# Reading an antibody–toxin interface

The target is a toxin from Pseudomonadota, possibly a single domain of it: MGIGLAECAEAIREGRLLDQLESTNYPGQKIAVVEHNGYAFAVPYVENDEEIFLKTAFPSRKLTRKYLRN

The starting antibody Fv, with its heavy chain (HC) and light chain (LC) each numbered sequentially: VH: EVQLQESGPGLAKPSQTLSLTCSVTGSSDIFFSWNWIRKFPGNKLEYMGYIRIDGNTYYNPSLKSQISITRDTSKNHYYLQLNSVTTEDTATYYCARRILLIGALDVWGTGTTVTVSS VL: DIVLTQSPASLPVSLGQRATISCRASKSLLYGGISALHWYQQKPGQPPKPLIYLVSNLESGVPARFSGSGSGTDFTLNIHPVEEEDAATYYCQHYHSRRLTFGGGTKLEIK

The predicted pose of the binder on its target:
Amino acid sequence: MGIGLAECAEAIREGRLLDQLESTNYPGQKIAVVEHNGYAFAVPYVENDEEIFLKTAFPSRKLTRKYLRN
Amino acid sequence: EVQLQESGPGLAKPSQTLSLTCSVTGSSDIFFSWNWIRKFPGNKLEYMGYIRIDGNTYYNPSLKSQISITRDTSKNHYYLQLNSVTTEDTATYYCARRILLIGALDVWGTGTTVTVSS
Amino acid sequence: DIVLTQSPASLPVSLGQRATISCRASKSLLYGGISALHWYQQKPGQPPKPLIYLVSNLESGVPARFSGSGSGTDFTLNIHPVEEEDAATYYCQHYHSRRLTFGGGTKLEIK
Repeated sequence: MGIGLAECAEAIREGRLLDQLESTNYPGQKIAVVEHNGYAFAVPYVENDEEIFLKTAFPSRKLTRKYLRN
Repeated sequence: EVQLQESGPGLAKPSQTLSLTCSVTGSSDIFFSWNWIRKFPGNKLEYMGYIRIDGNTYYNPSLKSQISITRDTSKNHYYLQLNSVTTEDTATYYCARRILLIGALDVWGTGTTVTVSS
Repeated sequence: DIVLTQSPASLPVSLGQRATISCRASKSLLYGGISALHWYQQKPGQPPKPLIYLVSNLESGVPARFSGSGSGTDFTLNIHPVEEEDAATYYCQHYHSRRLTFGGGTKLEIK
């Protein structure tokens, strides 16, 4: 189940932004890790241009385990 | 709950440097920028620039030779300095928080009015 | 260098009717399927209040009689039905690549 940019913005407002990561595959790209309904989502973006690569972010089991299992 | 409050001198004389403070209470985080906006008589808004908590700044090109935005992270304060002011700098000055990714100004201070006159 | 042109500059409206405020951009605001176009309400003596973000998403606590729409260069804020507390100046705002711009404002007045 995916979420849109509006839900990502809401997560940021509510302090549910878990981390900001560098992309290993795409130089200049960053990844915002957001919590939504108990799951972690990866939101790739380009910080300087603030260009959004995805309309929809999907949950990540790996990120959910890393940031939310404790 | 995040709250922003501007403070400044109220009055300034032409050619002086205008110094304003934005005091932020509540949680702060690296995924926001802290922005200055002013409203002129006649109700036009002008974006002035931002600073991020990491010190990265941006200034509106129309102001770049006059403006400086700095911060004190230990106090959670953000500062605007505007050099060589004229009567055209008379305005209500606001600080506002901008959300990463979408660019919305989601929390505003109450504003502080500065009149520049002889 | 994007210019946002709002119309009308002044909008007198009777209670219970529809107010329609236009924001037109000098260039398309569509980037990656998203337009970062936001609306604010400002009443005298108060700071601007966030109203709508990303074209059509209502801020928390904003009544359902407010709605936003549009794409590309043409965006609209609608208020229906207009109530007394809606008398205010409304601003659109765009953000892209560190550039943040406001429209010139539309003053809504109750007749």

All structures and outcomes here are predicted by computer, not measured in the laboratory.

## The target helix around I12 and R13

With the starting design as the reference, what does HC L101I + LC E59Q + LC S97G do?

The modelled interaction gets weaker. The pose shifts, and HC I101 keeps target I12 but exchanges Y45 for L5, C8 and A9. LC G97 only grazes the target. Neutral LC Q59 cannot form a salt bridge with target R13, and HC D106 loses its bridge there too, which may explain the decline.

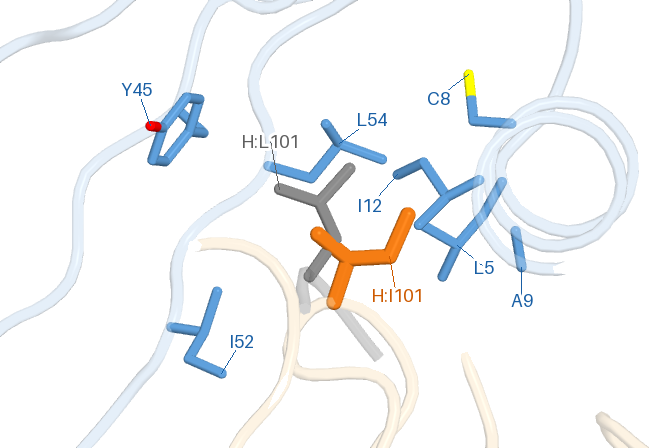
HC L101I beside target L5, C8, A9, I12 and Y45, with the old side chain gray, the new one orange and target residues blue. The close-ups each come from a single predicted structure, whose polar contacts are dashed; the text goes by what most predictions agree on, which may be fewer bonds.

What follows from HC D106N alone?

The modelled interaction becomes far weaker, and no reliable pose emerges. Asparagine has nearly the shape of aspartate but lacks its charge, so the salt bridge with target R13 is probably what matters.

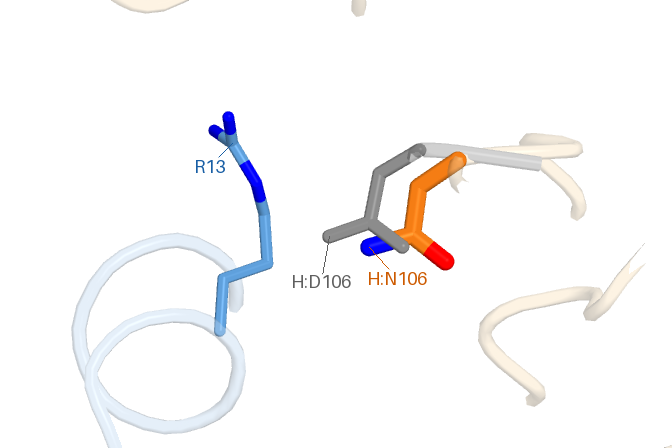
HC D106N near target R13.

How does HC F32I + HC D106W + LC H96D fare?

This variant greatly weakens the modelled interaction and cannot be placed with confidence. It removes the HC F32 ring from target I12 and the HC D106 charge from target R13, while LC H96 had no stable contact. The lost charge is a likely contributor, though not isolated here.

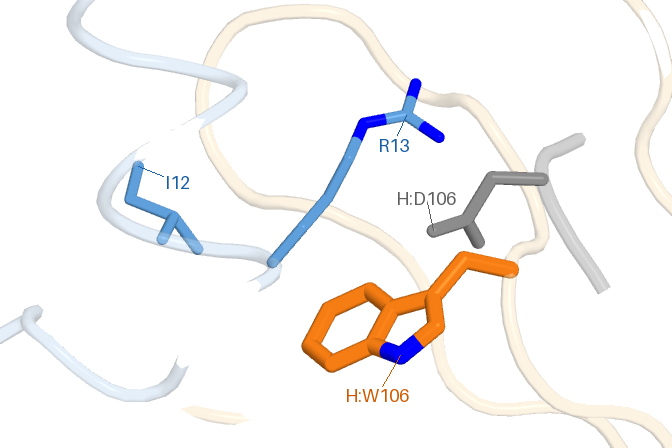
HC D106W with target I12 and R13.

## Light-chain contacts

What happens with LC Y53L + LC E59V + LC S97F?

A weaker modelled interaction results. LC L53 loses the tyrosine's contact with target A6, and LC V59 merely brushes target R13 where glutamate formed a salt bridge. LC F97 gains packing against target E51 and F53, apparently too little to compensate.

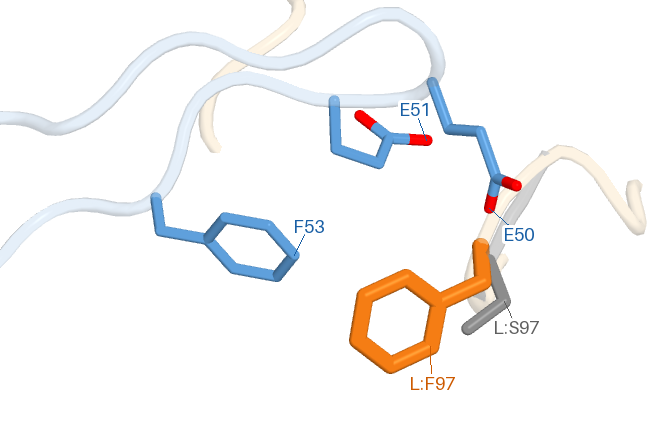
LC S97F near target E50, E51 and F53, with the old binder laid onto the new pose.

Where does HC F32T + LC I34K + LC E59Q lead?

The modelled interaction weakens. The small HC T32 leaves target I12, while LC K34 still rests against target L5, bringing charge to a nonpolar contact. As in the earlier variant containing LC Q59, both salt bridges to target R13 give way to plain packing.

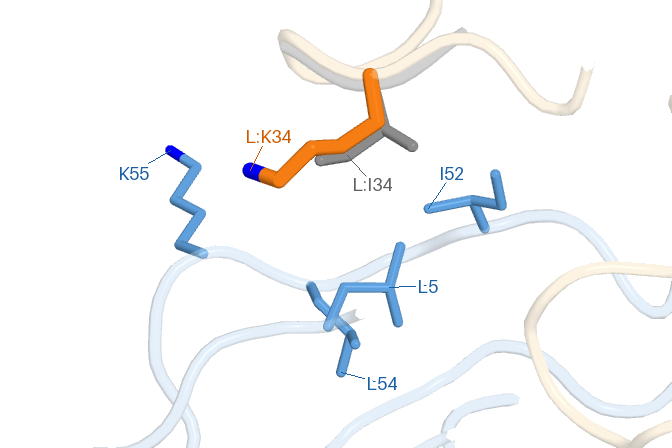
LC I34K beside target L5, I52, L54 and K55.

## The hydrophobic patch

What is the effect of HC I30N + HC L101F + HC A104M?

The modelled interaction gets stronger, and this variant becomes the reference. HC L101 touched target I12 and Y45; the phenylalanine instead spreads across L5, C8, A9, I12 and L54, a largely nonpolar surface suited to a flat ring. HC N30 hydrogen-bonds to target Q20 and HC M104 lies against target R13, where neither predecessor had a stable contact. Any of the three could contribute.

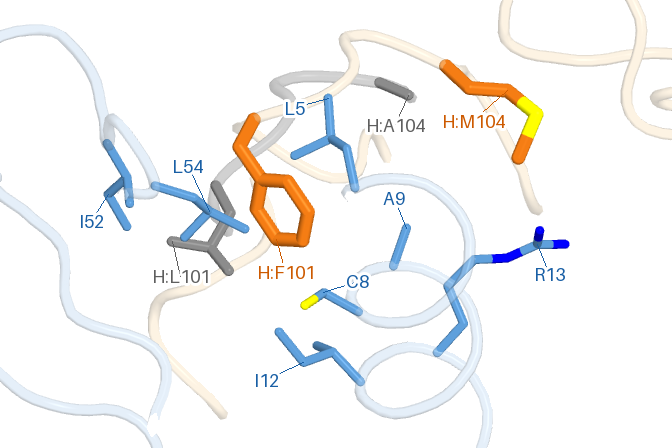
HC L101F and HC A104M with target L5, C8, A9, I12, R13 and L54.

How does HC F101W + HC I102Y + LC Y53T compare?

It yields a weaker modelled interaction. HC W101 keeps the phenylalanine's partners and adds target I52, HC Y102 retains target L5 and A9, and LC T53 loses target A6. That loss, or crowding by the larger rings, may outweigh the added reach.

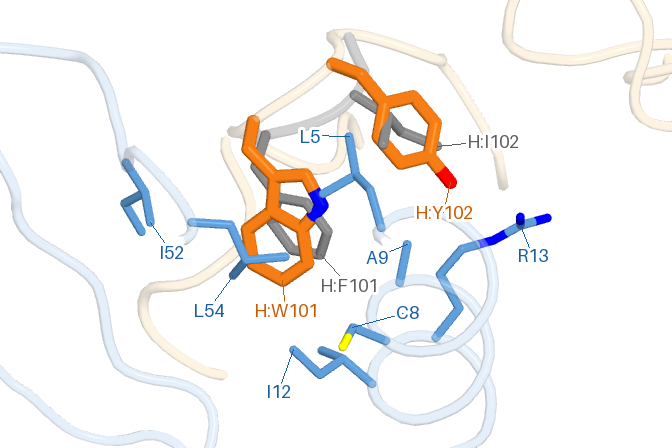
HC F101W and HC I102Y against target L5, C8, A9, I12, I52 and L54.

## The charged contacts

What comes of HC D29E + HC D106S + LC R98Y?

The modelled interaction is much weaker. In the reference, HC D106 pairs with target R13 and LC R98 with target E50. Both salt bridges vanish, as does the faint contact of HC D29 with target L17. The pose shifts, pulling HC F31 and F32 off target I12, which suggests that the charge pairs help position the nonpolar contacts.

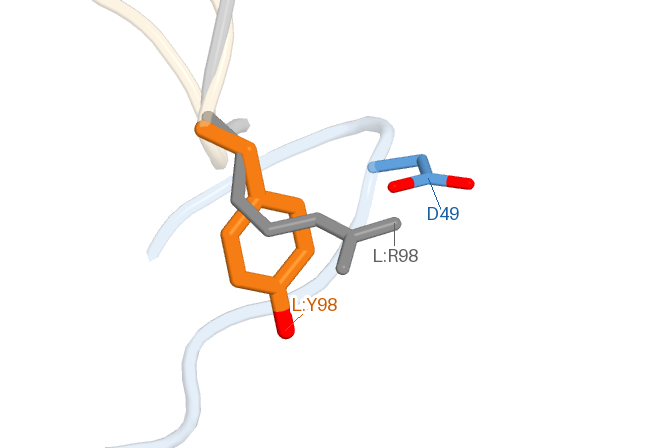
LC R98Y near target D49, with the old binder laid onto the new pose.

What does HC D106W do by itself?

It weakens the modelled interaction. Tryptophan makes no lasting contact in place of the salt bridge to target R13. In the shifted pose, HC N30 loses target Q20 and HC F31 loses target I12 and Y45, although HC L100 picks up the latter two. Bulk seems a poor substitute for charge here.

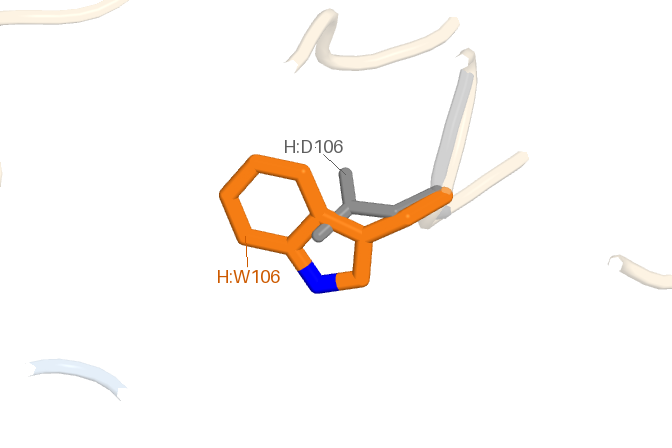
HC D106W, with the old binder laid onto the new pose and no target residue close enough to draw.

What about HC D106V + LC E59I + LC Y95F?

The modelled interaction weakens sharply, leaving no dependable pose. Both acidic partners of target R13 become nonpolar, and LC F95 lacks the hydroxyl that probably made the tyrosine's hydrogen bond to target E51. Their separate costs are unknown.

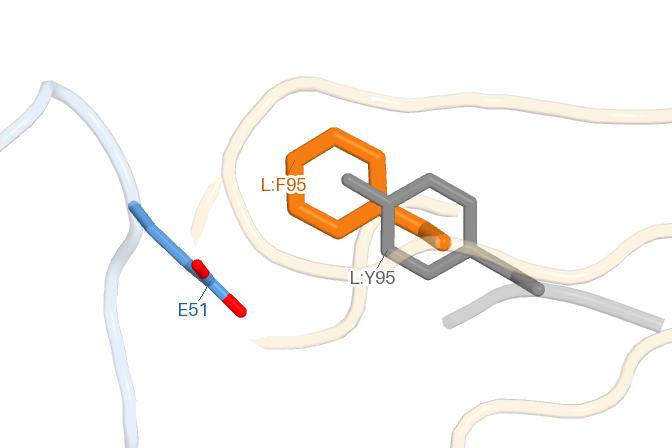
LC Y95F beside target E51.

How does the complex respond to HC R52L + HC N56Y + HC F101I?

Its modelled interaction gets far weaker. HC L52 gives up the salt bridge to target E47, and HC Y56 merely leans on target D49, whose backbone the asparagine hydrogen-bonded. HC I101 reaches target I52 but loses I12 and L54. Polar anchoring and nonpolar coverage probably both suffer.

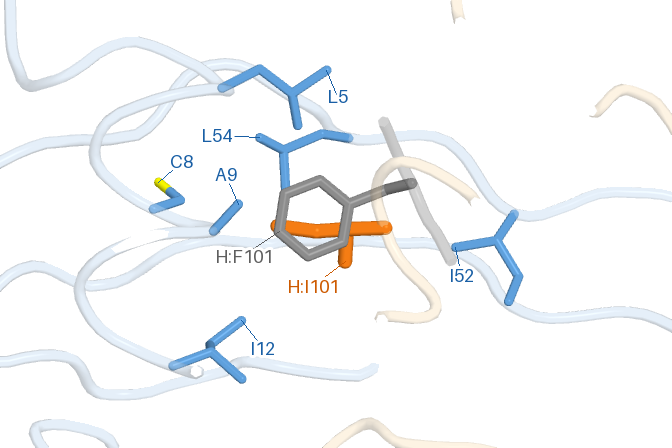
HC F101I among target L5, C8, A9, I12, I52 and L54.

## The rim of the interface

What results from HC N30D + HC Y50L + LC Y53F?

This combination makes the modelled interaction weaker. HC D30 loses the hydrogen bond to target Q20, perhaps because aspartate's side chain cannot donate one. HC L50 drops a marginal contact with target E50, while LC F53 keeps target A6 and adds E10.

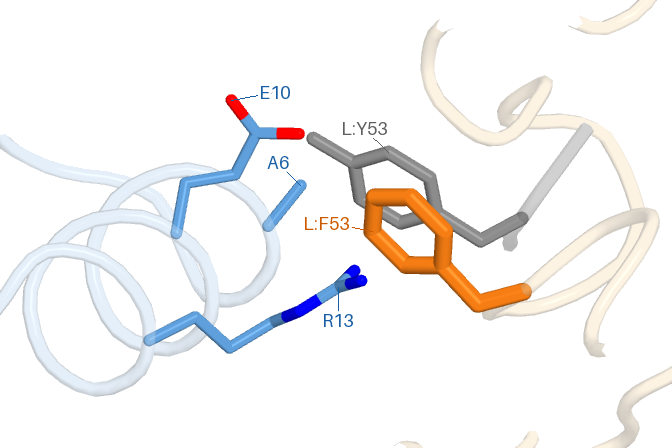
LC Y53F with target A6, E10 and R13.

What does HC R98L change?

The modelled interaction strengthens, and the mutation is carried into the new reference. HC R98 paired with target E50 in the starting design, but it has since lost that contact, and leucine makes none either. The benefit therefore looks indirect, perhaps a resettling of the loops: HC N30 gains hydrogen bonds to target Y45 and E47, while HC F32 leaves target R13.

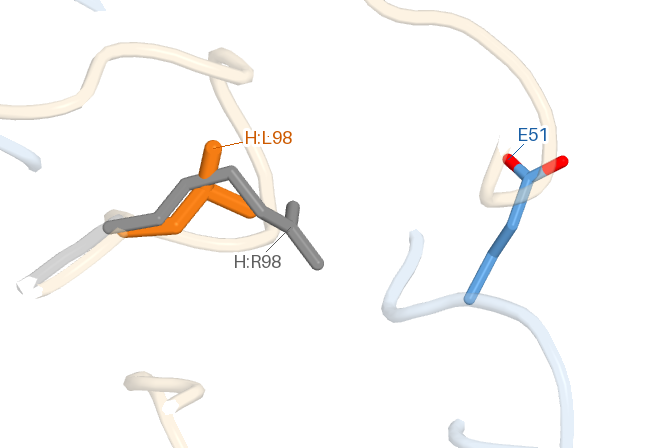
HC R98L near target E51.

How does HC D29N + HC Y50F + LC I34Y turn out?

A stronger modelled interaction makes this variant the reference. HC N29 and LC Y34 keep their predecessors' contacts with target L17 and L5, respectively, while HC F50 sheds faint ones with target D49 and E50. Elsewhere, HC F101 reaches target I52 and LC Y31 hydrogen-bonds to target E51, though other hydrogen bonds disappear. The contacts do not single out a cause.

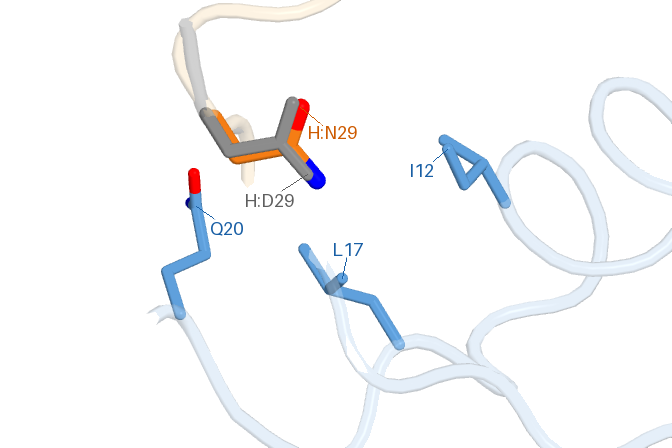
HC D29N with target I12, L17 and Q20.

What is the consequence of LC Y31L?

The modelled interaction grows weaker. Leucine cannot replace the tyrosine's hydrogen bond to target E51 and finds no other stable contact, so that bond probably contributes.

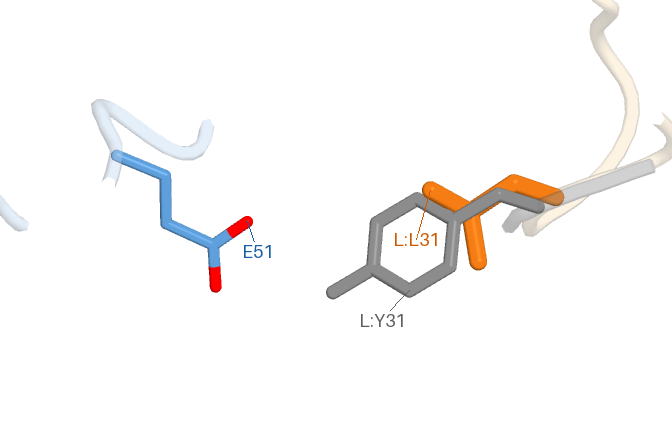
LC Y31L beside target E51.

## The whole interface

The best design carries HC D29N + I30N + Y50F + R98L + L101F + A104M and LC I34Y. Its pose is confidently predicted, and its modelled interaction is far stronger than the starting design's.

Its sequence is: VH: EVQLQESGPGLAKPSQTLSLTCSVTGSSNNFFSWNWIRKFPGNKLEYMGFIRIDGNTYYNPSLKSQISITRDTSKNHYYLQLNSVTTEDTATYYCARLILFIGMLDVWGTGTTVTVSS VL: DIVLTQSPASLPVSLGQRATISCRASKSLLYGGYSALHWYQQKPGQPPKPLIYLVSNLESGVPARFSGSGSGTDFTLNIHPVEEEDAATYYCQHYHSRRLTFGGGTKLEIK

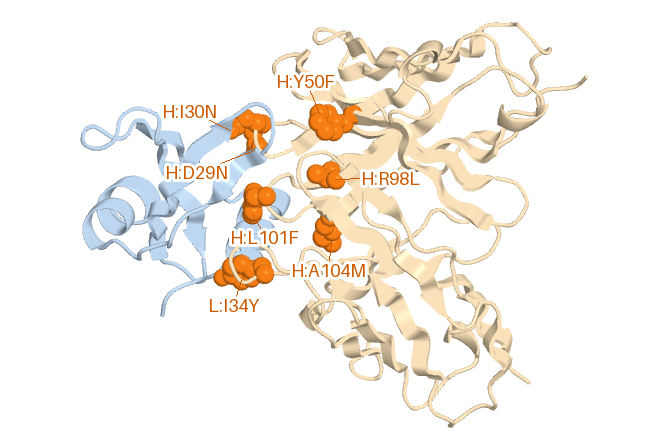
The final complex, with the target pale blue, the binder pale orange and side chains that differ from the start as orange spheres.

The predictions favor acidic partners for target R13. The evidence is clearest for HC D106, since every variant replacing it has a weaker modelled interaction. LC E59 supplies the other bridge, though it was never changed alone.

They also favor covering the target's nonpolar face: HC F101 over C8, A9, I12, I52 and L54, flanked by HC F31, F32, I99, L100 and I102, with LC Y34, Y53 and L54 against target L5 and A6.

Around this face, the favored design pairs HC R52 with target E47 and LC R98 with target E50, and hydrogen-bonds HC N30 to target Q20 and E47 and LC Y31 to target E51. The predictions argue against neutralizing engaged charges, trading hydrogen bonds for nonpolar side chains, or assuming that a larger ring is better, while a charge with no target partner, like that of HC R98, may be worth replacing.